Shaping a minibinder against a Spirosoma DUF3224 protein

The target was a DUF3224 domain-containing protein from Spirosoma, or possibly one domain of it: MKATAQRIYKSWKEDAYDELDGAPKLTQSRVRNTFVGDIEGESWEEYLMMYRSDDSCSFIGLERIIGKLGERSGSFVVQGIGTYENGMAHASLTIIPGSGTGDLIGIRGQGEYVAPKGQYSTVTLDYEFN

The starting design was a helical minibinder of 85 residues: MSEIERLIERAERLVERNPRRALDVLKELGELAGEASPEQRNRVLDLLQAVIQQFEREGDEAGAEYAYEVWVEIVRRFVEAERNQ

Modelled complex:
């Protein structure tokens, strides 16, 4: 099954948690989003970021999505690994097995997102059920 | 000069002075989604973020929440317009 949705951030809180002179900065980001499209709902992200510069970072994290995926209601968790370079974010996503609830029990799959700076992300998932 | 361009420029002038009014103009631009260029759509999205930030600086949580809802709806309209091309 395939899904395409737009992810629009609502709030973004980011705190540095590591200080080492001359080393890339490490931060923790907490982000709340709304999804529209084949996913309709809300999400919370917890991401760890490493900045090579203001325009370049690598990140990894988890995002719980709550709402509808196609005709199914529930929640699930995606793991994300990606980079931000030159105004564009790209991430590989994995639906974590065992994370589904409600009508989403048994969900698994993978996907990606692409996001220009300061706009919405386009998220695509390829998913199935046990 | 197109009507869309006039409305964008009007919203740009209003963001800090009257964010509520800027938001009303941006909502009107959402109705014209099919006529907006990709560049114009990006400018509209940037202005919506600026309006949200202005409400937040003013401590107007209700305004910021409403502006976010408008942003979500405008994104939906722009995506639908792109799919129809």
């Amino acid at each position: 099954m395939k899904a395409t949705a737009q992810r629009i951030y609502k709030s973004w809180k980011e705190d540095a948690y590591d200080e080492l002179d001359g080393a890339p900065k490490l931060t923790q980001s907490r982000v709340r989003n709304t999804f529209v499209g084949d996913i309709e709902g809300e999400s919370w992200e917890e991401y760890l970021m490493m900045y090579r510069s203001d325009d370049s970072c690598s990140f990894i994290g988890l995002e719980r999505i709550i709402g509808k995926l196609g005709e199914r209601s529930g929640s699930f968790v995606v793991q994300g690994i990606g980079t931000y370079e030159n105004g564009m974010a790209h991430a590989s996503l994995t639906i974590i097995p065992g994370s589904g609830t409600g009508d989403l029990i048994g969900i698994r799959g993978q996907g990606e997102y692409v996001a220009p700076k300061g706009q919405y992300s386009t998220v695509t998932l390829d998913y199935e059920f046990n | 000069m197109s009507e869309i361009e006039r409305l964008i420029e009007r919203a740009e002038r209003l963001v800090e002075r009257n964010p509520r009014r800027a938001l009303d103009v941006l909502k009107e631009l959402g109705e014209l989604a099919g006529e907006a260029s990709p560049e114009q759509r990006n400018r509209v999205l940037d202005l919506l973020q600026a309006v949200i930030q202005q409400f937040e600086r003013e401590g107007d949580e209700a305004g910021a929440e409403y502006a976010y809802e408008v942003w979500v709806e405008i994104v939906r309209r722009f995506v639908e317009a792109e799919r129809n091309q």

The site comprised target strands carrying Gln6, Ile8, Tyr9, Lys10, Thr34 and Val36, together with loop residues, notably Glu40 and Lys117 to Tyr120. Binder helix 4 laid Tyr68, Trp71, Val72, Val75 and Val79 against the strands, while its Glu65 and Arg76 formed salt bridges with target Lys10 and Glu40. From helix 3, Leu45 and Gln49 met the target's Tyr120 loop.

All structures and effects on binding were computed with a predictive model, not measured. Each mutant was made from, and compared with, the best design so far, called the parent.

The first mutant combined D46Q, V75D and V79M, and was predicted to be severely damaging. In the parent, Asp46 had grazed target Gln119, Val75 had sat among target Gln6, Ile8 and Tyr120, and Val79 had touched Gln6. The mutant could not be placed reliably. Putting a carboxylate against a largely nonpolar patch was a plausible cause, though the changes were not separated.

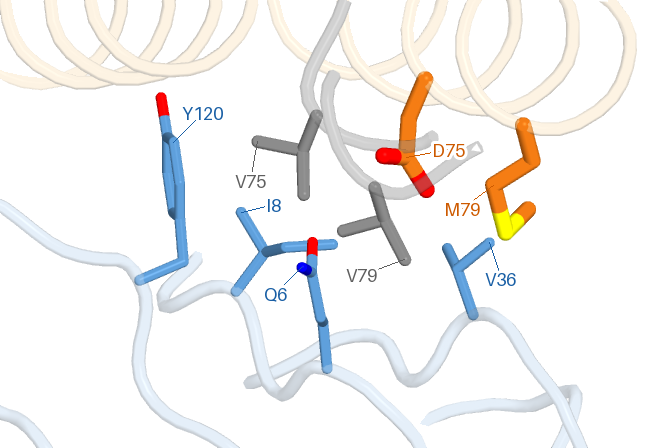
V75D and V79M near target Gln6, Ile8, Val36 and Tyr120, with old side chains gray, new ones orange and target residues blue. Each close-up shows one of several predicted models, with close polar atoms joined by dashes; the text goes by what most predictions agree on, which may be fewer bonds.

With Y68W, V72Y and V79Y, the modelled interaction became far weaker. Binder Tyr68 had hydrogen-bonded to target Thr34 and the Ile8 backbone, while Val72 rested against those same residues. No trustworthy binding geometry remained. Tryptophan lacks the tyrosine hydroxyl, and three larger side chains may have held helix 4 off the strands.

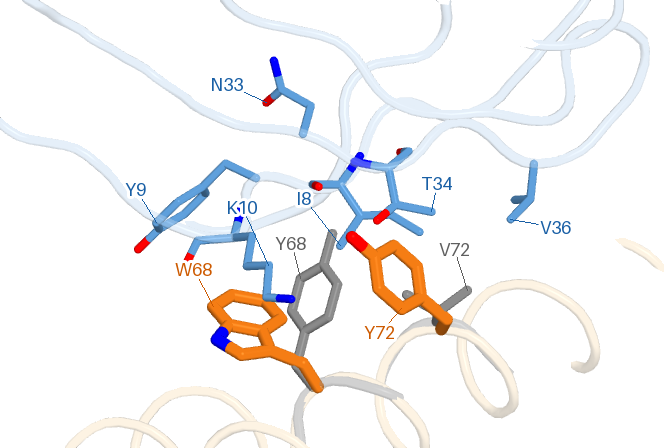
Y68W and V72Y, overlaid on the parent's pose, near target Ile8, Tyr9, Lys10 and Thr34.

V25A, N42D and V79P together were expected to reduce affinity. Binder Val25, in helix 2, had no lasting target contact, and Asn42 only brushed target Gln119. The mutant's placement was uncertain, but proline, which lacks a backbone amide hydrogen, may have distorted helix 4 beside target Gln6.

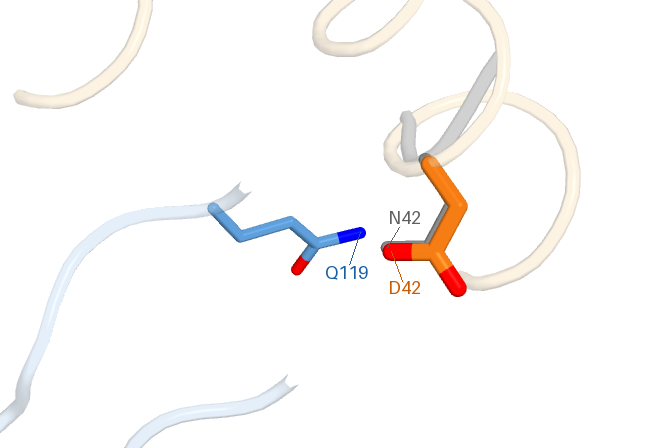
N42D, overlaid on the parent's pose, near target Gln119.

Q49R alone was predicted to be tolerated. The glutamine in helix 3 had hydrogen-bonded to the backbone of target Gly118, whereas arginine lay against target Tyr9 and Gln119 and bonded to both. This was apparently an even trade, and the parent was retained.

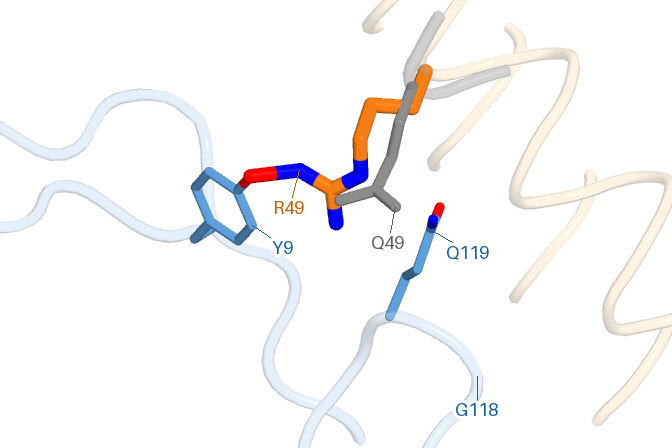
Q49R with target Tyr9, Gly118 and Gln119.

A mutant carrying E65V, R76Q and E82I was expected to be a much weaker binder. Binder Glu82 had no steady target partner, but the other changes removed the charges that paired with target Lys10 and Glu40. Losing both salt bridges at once might explain why no convincing complex emerged.

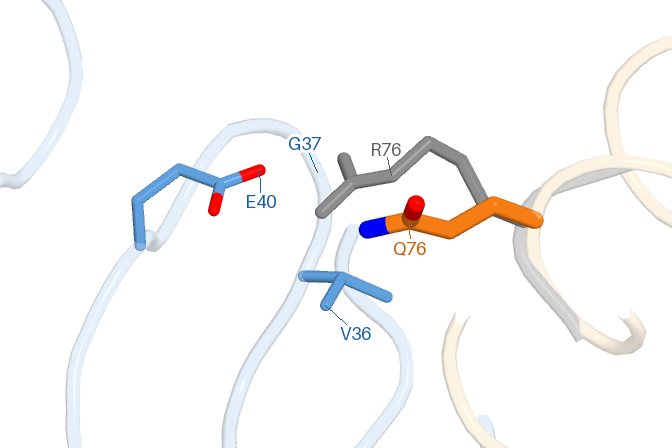
R76Q, overlaid on the parent's pose, near target Val36, Gly37 and Glu40.

The combination of N42H, Q49R and V75I was predicted to be advantageous. Binder His42 leaned on target Gln119 and hydrogen-bonded to it, where asparagine had hardly reached. Arg49 kept a bond to the target's Gly118 backbone and added contact with Tyr9. Ile75 met target Gln6, Ile8 and Tyr120 as valine had, perhaps filling the space better with its extra carbon. No single change could be credited, and all three passed into the new parent.

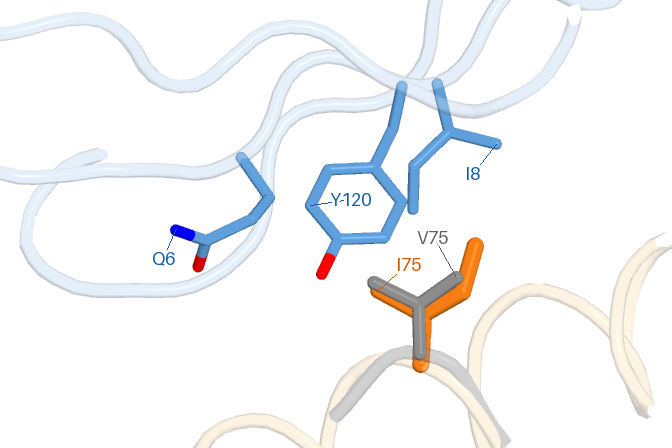
V75I among target Gln6, Ile8 and Tyr120.

L45M weakened the modelled interaction. Leucine at this helix 3 position had touched both Gln119 and Tyr120 of the target, but methionine kept only Tyr120. Both side chains are hydrophobic, so leucine's branched shape probably suited the loop better.

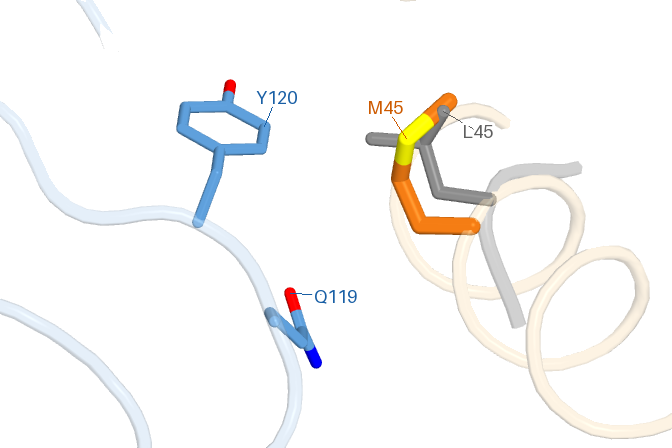
L45M beside target Gln119 and Tyr120.

V79I was expected to reduce affinity. Isoleucine kept valine's contact with target Gln6 and also reached Val36, but binder Asp46 and Arg49 lost their hydrogen bonds to target Gln119 and Gly118. Extra bulk late in helix 4 may have shifted the binder at the expense of helix 3.

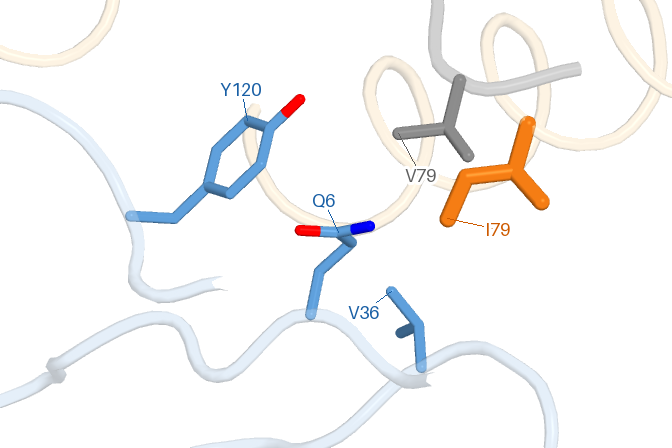
V79I with target Gln6, Val36 and Tyr120.

The change L45R was predicted to be damaging. Like methionine, arginine held target Tyr120 but lost Gln119, again suggesting a preference for leucine's shape. Binder Val79 also left target Gln6, and a new salt bridge from binder Arg83 to target Asp38 did not compensate.

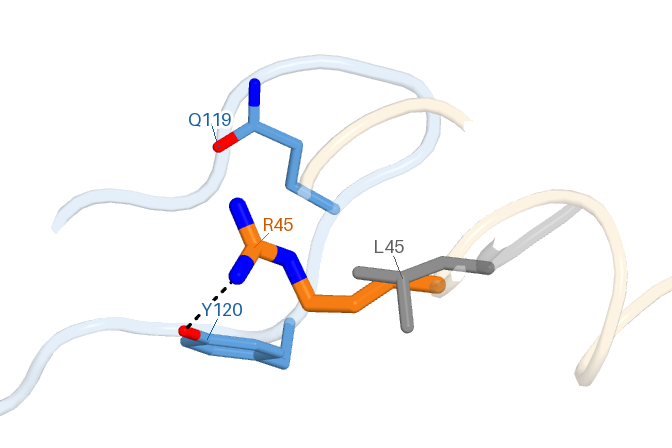
L45R beside target Gln119 and Tyr120.

R76Q on its own left the modelled interaction about as strong, and was not carried forward. Glutamine gave up the salt bridge to target Glu40 but stayed against target Val36, with some repacking along helix 4. That bridge therefore seemed dispensable, at least in this parent.

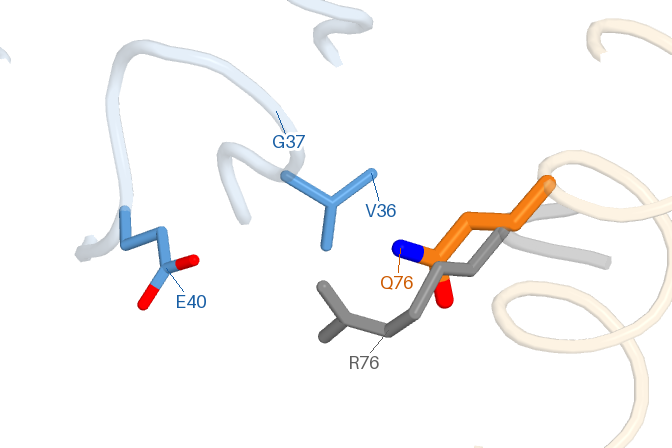
R76Q near target Val36, Gly37 and Glu40.

Combining E35D, H42G and L45M gave a mutant expected to be a weaker binder. Position 35, in helix 2, made no steady target contact either way. Gly42 and Met45 both lost touch with target Gln119, and binder Asp46 and Arg49 lost their hydrogen bonds to that loop. Gains elsewhere, including binder Arg83 pairing with target Asp38, fell short. L45M had been unfavorable alone, so the cost of glycine remained unclear.

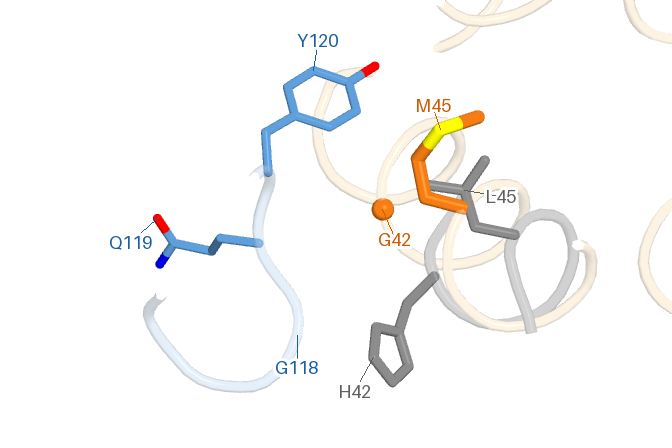
L45M and H42G near target Gly118, Gln119 and Tyr120.

R49N was expected to reduce affinity sharply. Binder Arg49 had spanned target Tyr9 and the Gly118 backbone, and the mutant had no dependable docked position. Since glutamine and arginine had both served here, asparagine was probably too short to reach the loop.

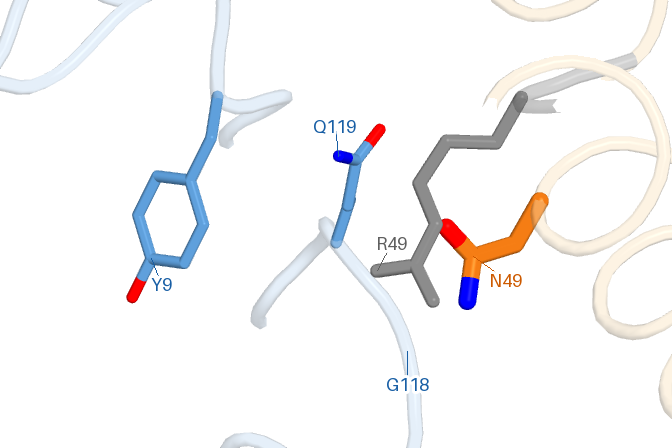
R49N with target Tyr9, Gly118 and Gln119.

Together, R49Y, Y68W and V72P were predicted to be highly damaging. They replaced the binder side chains that bonded to target Gly118, Ile8 and Thr34, and put proline within helix 4. Any of these could have contributed, and the complex was too uncertain to say more. Y68W had now appeared in two poor mutants, but never alone.

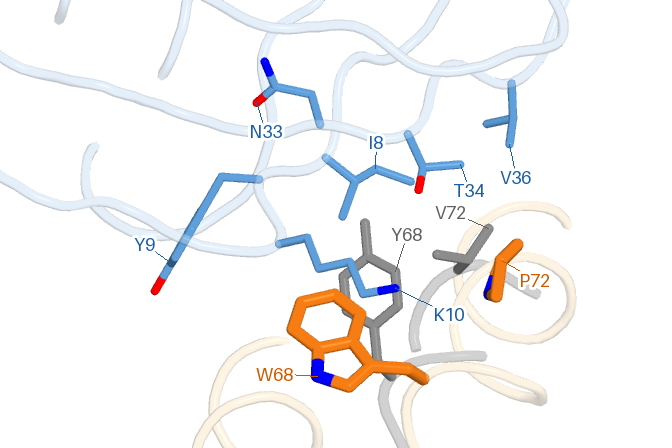
Y68W and V72P, overlaid on the parent's pose, near target Ile8, Tyr9, Lys10 and Thr34.

After R76N, the modelled interaction was far weaker. Binder Arg76 had reached target Val36 and Glu40, whereas the mutant could not be positioned with any certainty. Lost charge was an insufficient explanation, because glutamine had been tolerated. More likely asparagine, one methylene shorter than glutamine, missed Val36 or suited the helix less well.

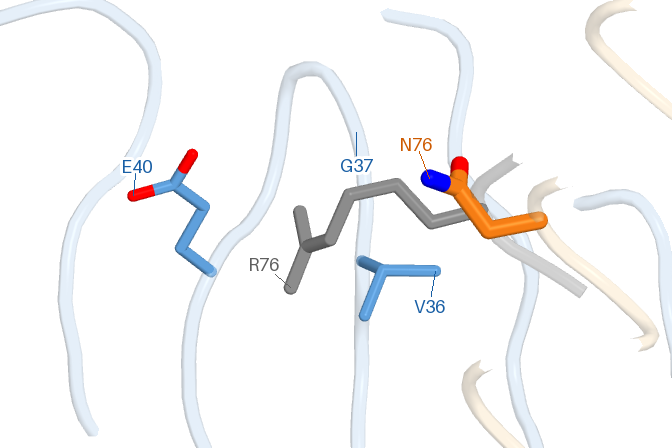
R76N near target Val36, Gly37 and Glu40.

H42S was predicted to be tolerated, and the parent stayed as it was. Serine only skimmed target Gln119, so the histidine's hydrogen bond apparently added little. This hinted that the earlier gain owed more to V75I, alone or with Q49R.

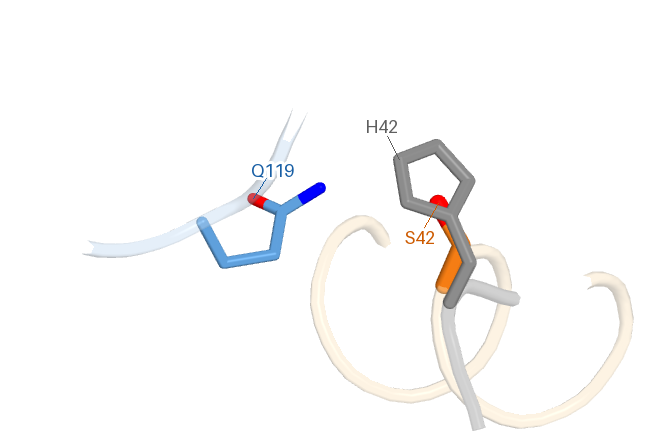
H42S beside target Gln119.

W71F was expected to enhance affinity greatly. In helix 4, tryptophan had lain against target Ile8 and Tyr9, while phenylalanine met Ile8 and Gln119. Binder Arg49 exchanged its bond to target Gly118 for hydrogen bonds to the Tyr9 backbone and to Gln119, against which it also settled. The smaller ring may have made room for this arrangement while still covering Ile8. The change was kept.

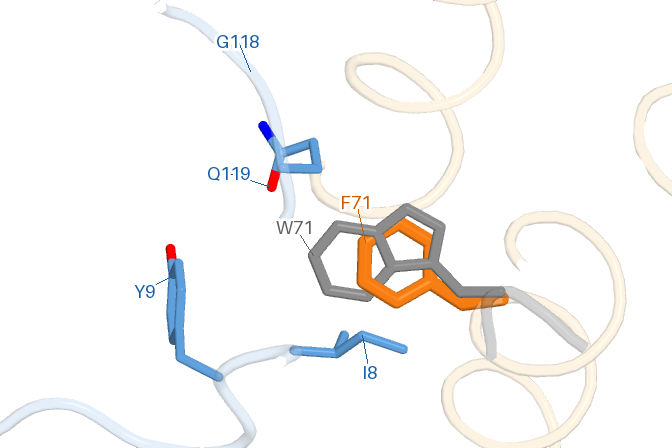
W71F among target Ile8, Tyr9, Gly118 and Gln119.

The best design thus carried N42H, Q49R, W71F and V75I. It had a confidently modelled interface and was expected to be a far stronger binder than the starting design: MSEIERLIERAERLVERNPRRALDVLKELGELAGEASPEQRHRVLDLLRAVIQQFEREGDEAGAEYAYEVFVEIIRRFVEAERNQ

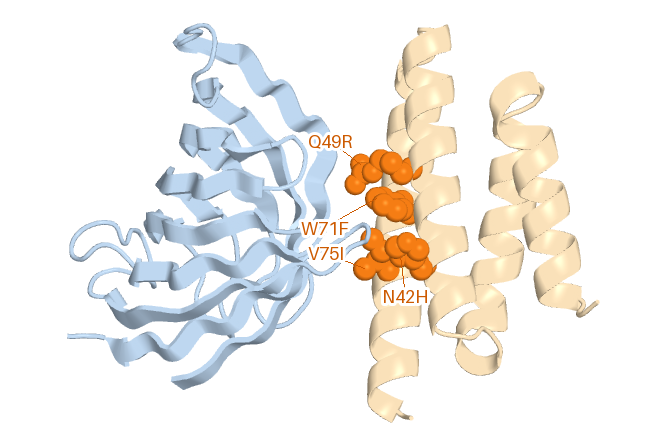
The final complex, with the target pale blue, the binder pale orange and side chains that differ from the start as orange spheres.

Against the target's strands, the predictions favored a closely fitted, mostly hydrophobic face on binder helix 4, centered on target Ile8. The clearest preference was phenylalanine over tryptophan at 71. Around it stood a hydrogen-bonding tyrosine at 68, valine at 72, isoleucine at 75 and a glutamate at 65 facing target Lys10, although none of these was tested singly. Position 79 did better with valine than isoleucine, and 76 with a long polar side chain, arginine or glutamine, that reached target Val36.

Against the target's Tyr120 loop, the predictions favored leucine at binder position 45 and a long hydrogen-bond donor at 49, while 42 accepted histidine or serine. They argued against asparagine at 49 or 76 and methionine or arginine at 45. Less directly, through combined changes, they warned against proline in helix 4, larger aromatics at 68, 72 and 79, aspartate at 75, and removing both salt bridges together.